# Tuning an antibody against a four-helix bundle

The target was a four-helix bundle protein from a Gemmatimonadaceae bacterium: MEIWQRAHAMAMDVHRASGRMRGATHVSLRNQLVRAAMSVPTNIVEGRAQRTEPDFRRFLGYAVASLDEVEYHLIVARDIKAMKDPDFRSLLAQVTLIRKQTHALIKKLKPAATSQKSR

Its binding site was a mostly helical surface that mixed acidic, basic and nonpolar side chains. The starting binder was an antibody Fv: VH: EVQLLESGPELVRLGASVKVSCKASGYTFSYFEIYWVKQSHGKSLEWIGYIDFYYGDASYNQKFKGKATLTVDKSSSTAFMHLNSLTSEDSAVYYCARFRDGTGGTNSKAYWGQGTSVTVSS VL: DIVMTQAAPSVPVTPGESVSISCRSSKSVESIFGNNLLYWFLQRPGQSPQLLIYRASNRASGVPDRFSGSGSGTAFTLRISKVEAEDVGVYYCMQGLQTPFTFGGGTKLDVK

Below, H: and L: mark the binder's heavy and light chains, and target residues have no prefix. Numbering runs sequentially along each chain. All structures and binding effects were computed, not measured. Each step mutated the best design so far, called the reference, and was compared with it.

## CDR-H2 and the CDR3 loops

With H:D57H, the first step, the binder appeared in the model to bind just as tightly. The aspartate had formed a salt bridge with target R57 and touched P111. Histidine hydrogen-bonded to R57 instead, suggesting that the charge was dispensable. The reference stayed.

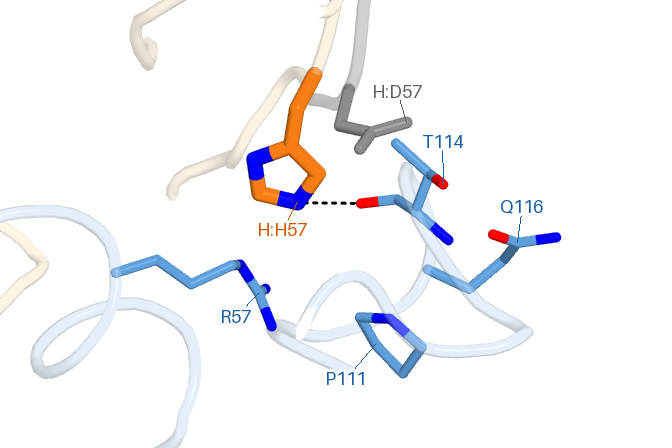
H:D57H near target R57 and P111, with the old side chain gray, the new one orange and target residues blue. The close-ups each come from a single predicted structure, whose polar contacts are dashed; some don't hold up in repeat predictions, and the text doesn't count them.

When H:D57F and H:T103S were applied, predicted binding strengthened, and the pair became the reference. Phenylalanine gave up the salt bridge but lay against R57, K107, K110 and P111, whose aliphatic portions can cushion a ring. In CDR-H3, serine lost threonine's hydrogen bond to S39, kept a backbone bond to N43 and added a bond to E46. Neither mutation could be credited alone.

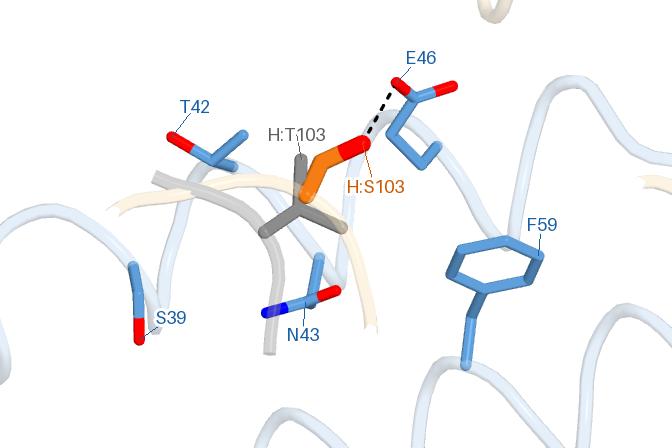
H:T103S near target S39, T42, N43 and E46.

The variant carrying H:R100S and L:L97D showed a large predicted affinity loss. The arginine had rested against A65, and the leucine's backbone had bonded to R58. The variant could not be placed reliably, so no new contacts explained the loss.

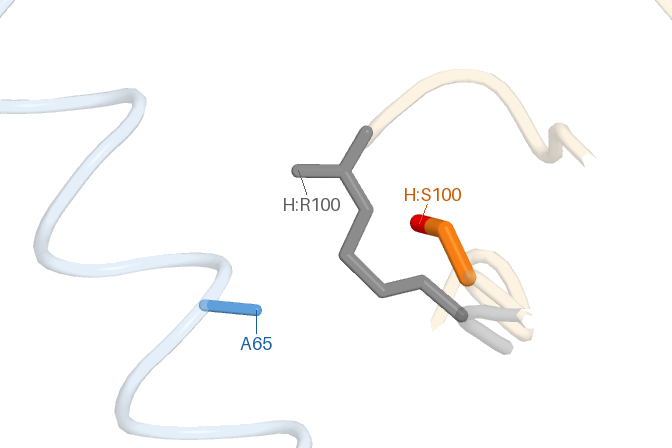
H:R100S near target A65, with the variant overlaid on the earlier pose.

Due to H:F57L, the modelled interaction was undermined. Leucine retained K110 but no longer reached R57, K107 or P111. Hydrophobicity alone seemed insufficient, and this patch probably suited the broader ring.

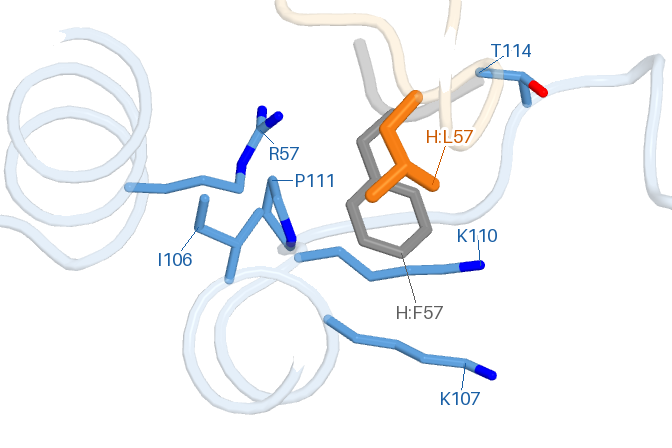
H:F57L near target R57, K107, K110 and P111.

With H:S59W and L:L97K, predicted binding was about as tight as before, and neither was kept. Tryptophan settled against P54, which serine had only grazed, while H:F29 lost contact with E69. Lysine preserved the bond to R58, as might be expected of a contact made through the backbone.

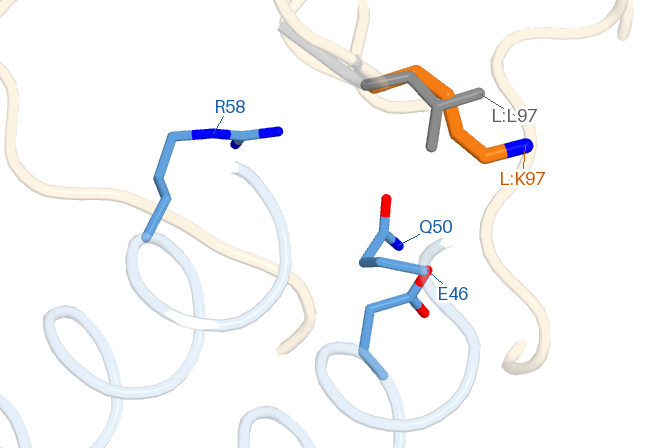
L:L97K near target E46, Q50 and R58.

## Across the heavy-chain loops

When H:S30Y was applied, predicted binding weakened. Serine had hydrogen-bonded to D68 through both backbone and side chain. Tyrosine merely leaned on D68, and neighboring H:F29 lost D68 and E69. A small hydroxyl side chain probably fitted this acidic spot better.

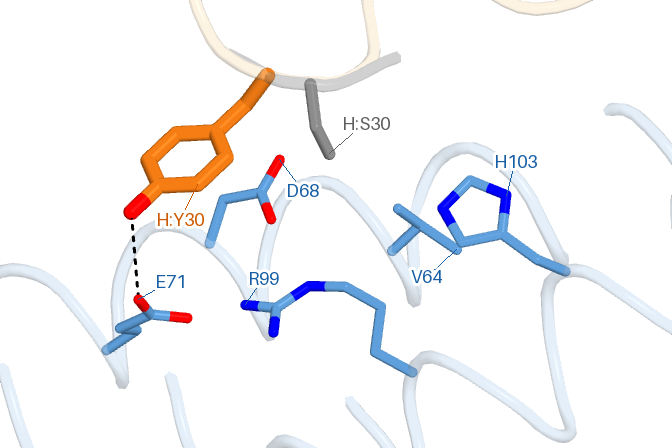
H:S30Y near target V64, D68 and H103.

Variant H:S103Y gave roughly equal predicted affinity and was not kept. Tyrosine exchanged the E46 contacts for packing against M38 and S39, while retaining T42 and the backbone bond to N43. Gains and losses may have balanced.

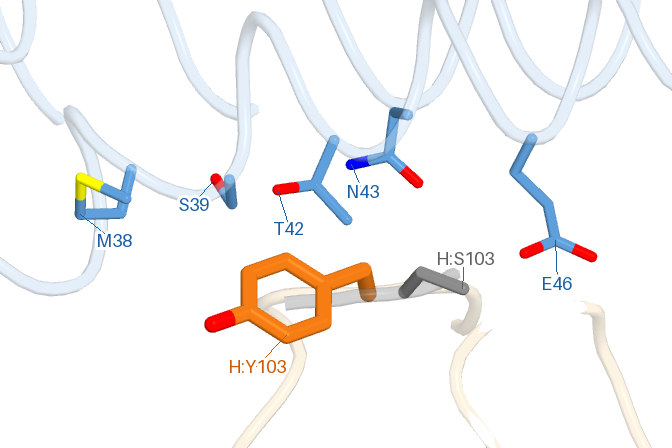
H:S103Y near target M38, S39, T42, N43 and E46.

Due to H:Y35V and H:F57D together, the computed interaction was weakened. Valine lost tyrosine's faint contact with R58 and Y62. Aspartate restored the R57 salt bridge but surrendered K107 and K110. Either change could have been responsible.

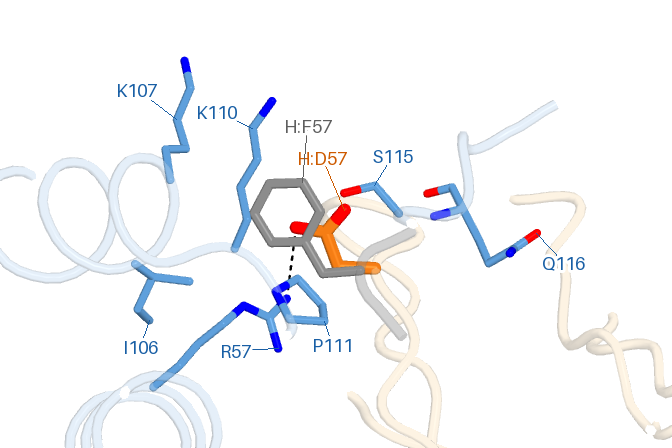
H:F57D near target R57, K107, K110 and P111.

With H:F57D and H:G102M, the binder was predicted to bind far less tightly. Aspartate made the same trade as before. Glycine had skimmed N43, F59 and Y62, whereas methionine found no stable partner, and adjacent H:S103 lost its backbone bond to N43. The loop may have needed glycine's compactness or flexibility, although that mutation was not tested alone.

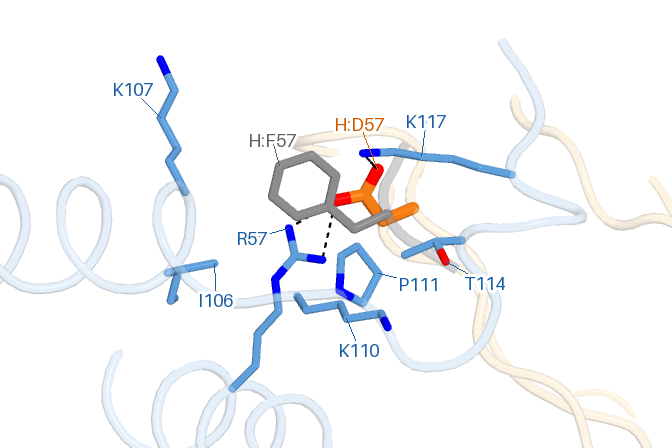
H:F57D near target R57, I106, K107 and K110.

## CDR-H3 and the light-chain loops

When H:F99D and L:F33M were applied, modelled binding strengthened, and both entered the reference. H:F99 had lacked a steady partner, while aspartate just reached Y62. Methionine kept the light chain's packing against T42, V45 and E46 and added a backbone bond to E46. Elsewhere, H:G104 bonded to S39, and CDR-H2 gained packing against H103 and I106 as H:Y31 lost it. The benefit may have been spread across the interface.

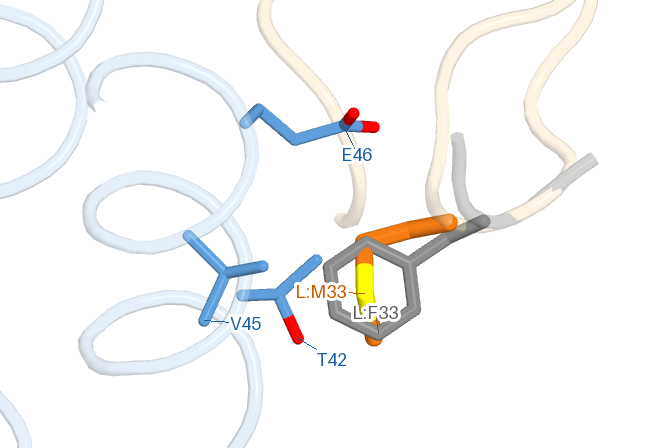
L:F33M near target T42, V45 and E46.

The variant combining L:L97P and L:T99S suffered a large predicted affinity loss and yielded no trustworthy pose. In the reference, L:L97 had bonded to R58 through its backbone, and L:T99 had held D55 by hydrogen bonds and packing. Proline restricts the backbone and serine lacks threonine's methyl group, so either might have unsettled CDR-L3.

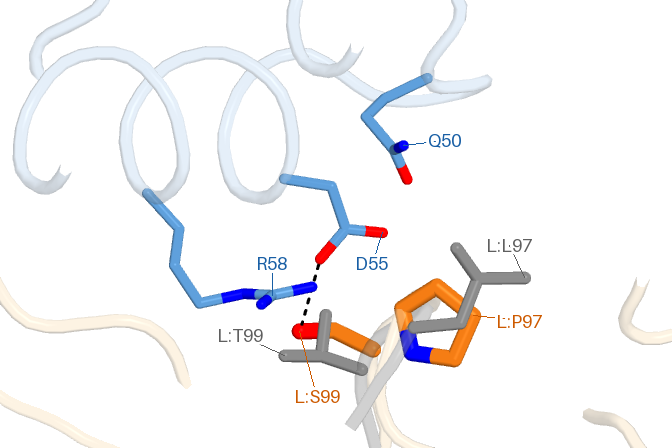
L:L97P and L:T99S near target Q50, D55 and R58.

Due to H:S103R, the predicted interaction was severely undermined. The backbone bond to N43 vanished, the binder shifted, and arginine only brushed E69. Since tyrosine had been tolerated in an earlier reference, charge or shape was a likelier cause than bulk alone.

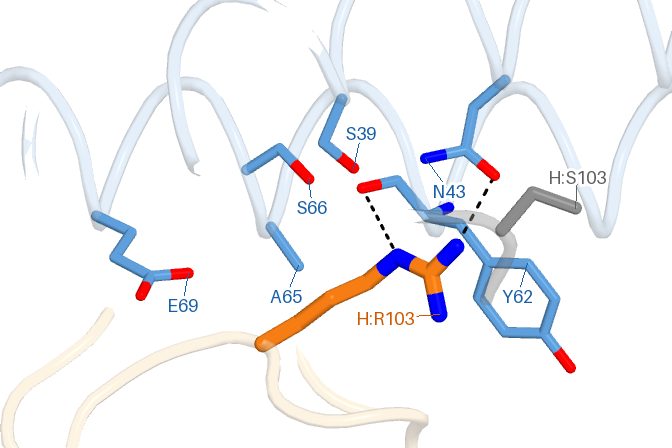
H:S103R near target S39, N43 and E69, with the old binder overlaid on the new pose.

## Around target R58 and Y62

With H:E33M, the binder appeared in the model to bind more tightly, and the variant became the reference. Glutamate had hardly engaged R58 despite their opposite charges. Methionine packed against both R58 and Y62, and H:Y31 regained H103 and I106, although L:I32 lost E46. A flexible nonpolar side chain apparently suited the arginine's stem and the aromatic ring better than a poorly paired charge.

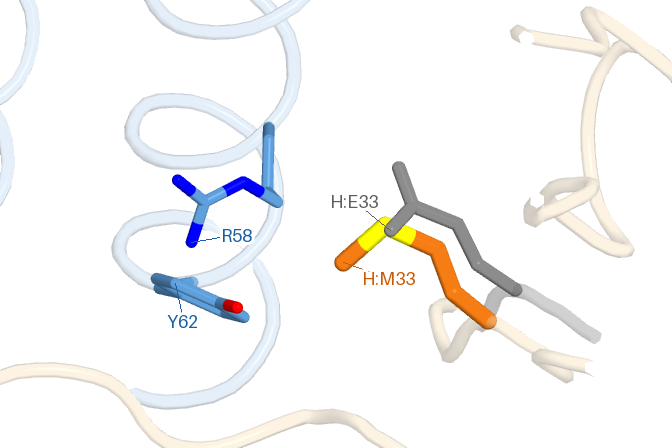
H:E33M near target R58 and Y62.

When H:Y50M and L:G96D were applied, predicted binding strengthened, and both were kept. Methionine stayed against R58 but dropped tyrosine's hydrogen bond to the P54 backbone. Aspartate retained glycine's backbone bond to R58 without forming a salt bridge. Nearby, L:L97 gained a backbone bond to Q50, while H:S103 lost its bonds to N43 and E46. These contacts did not clearly explain the gain.

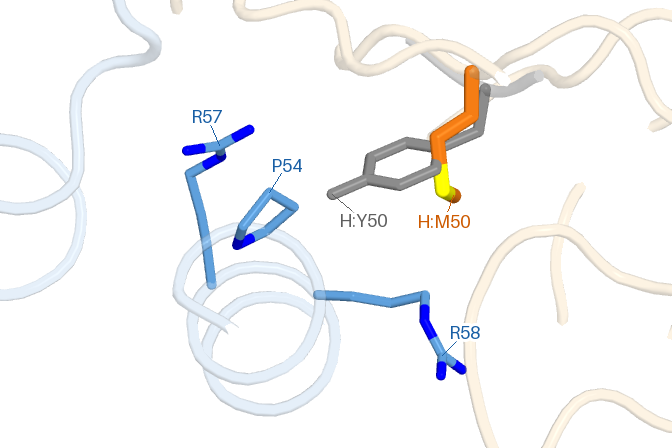
H:Y50M near target P54, R57 and R58.

## The whole interface

The best design carried H:E33M, H:Y50M, H:D57F, H:F99D, H:T103S, L:F33M and L:G96D. Its interface was confidently modelled, and it was predicted to bind far better than the start.

Final sequence: VH: EVQLLESGPELVRLGASVKVSCKASGYTFSYFMIYWVKQSHGKSLEWIGMIDFYYGFASYNQKFKGKATLTVDKSSSTAFMHLNSLTSEDSAVYYCARDRDGSGGTNSKAYWGQGTSVTVSS VL: DIVMTQAAPSVPVTPGESVSISCRSSKSVESIMGNNLLYWFLQRPGQSPQLLIYRASNRASGVPDRFSGSGSGTAFTLRISKVEAEDVGVYYCMQDLQTPFTFGGGTKLDVK

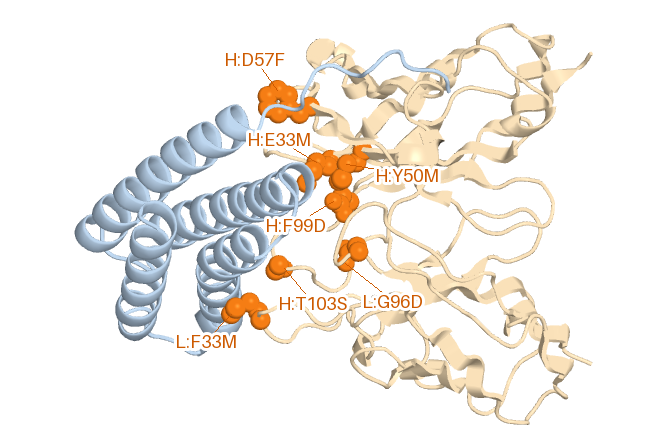
The final complex, with the target pale blue, the binder pale orange and side chains that differ from the start as orange spheres.

The predictions favored packing against this target's basic residues, with phenylalanine at H:57 beside R57, K107 and K110, and methionine at H:33 beside R58 and Y62. H:M50 and L:F101 also flanked R58. Tyrosines H:Y54 and H:Y55 covered H103, H:Y31 covered G61 and V64, and nonpolar L:I32 and L:M33 met V45.

They also favored a design with hydrogen bonds around that packing: L:S31 and L:N35 to E46, L:T99 to D55, H:D99 to Y62, H:R100 and the H:G102 backbone to N43, and the CDR-L3 backbone to Q50 and R58.

They argued against tyrosine at H:30, leucine at H:57 and arginine at H:103. More tentatively, because the evidence came from paired mutations, they favored leaving H:Y35, H:R100, H:G102 and L:T99 intact and avoiding aspartate or proline at L:97.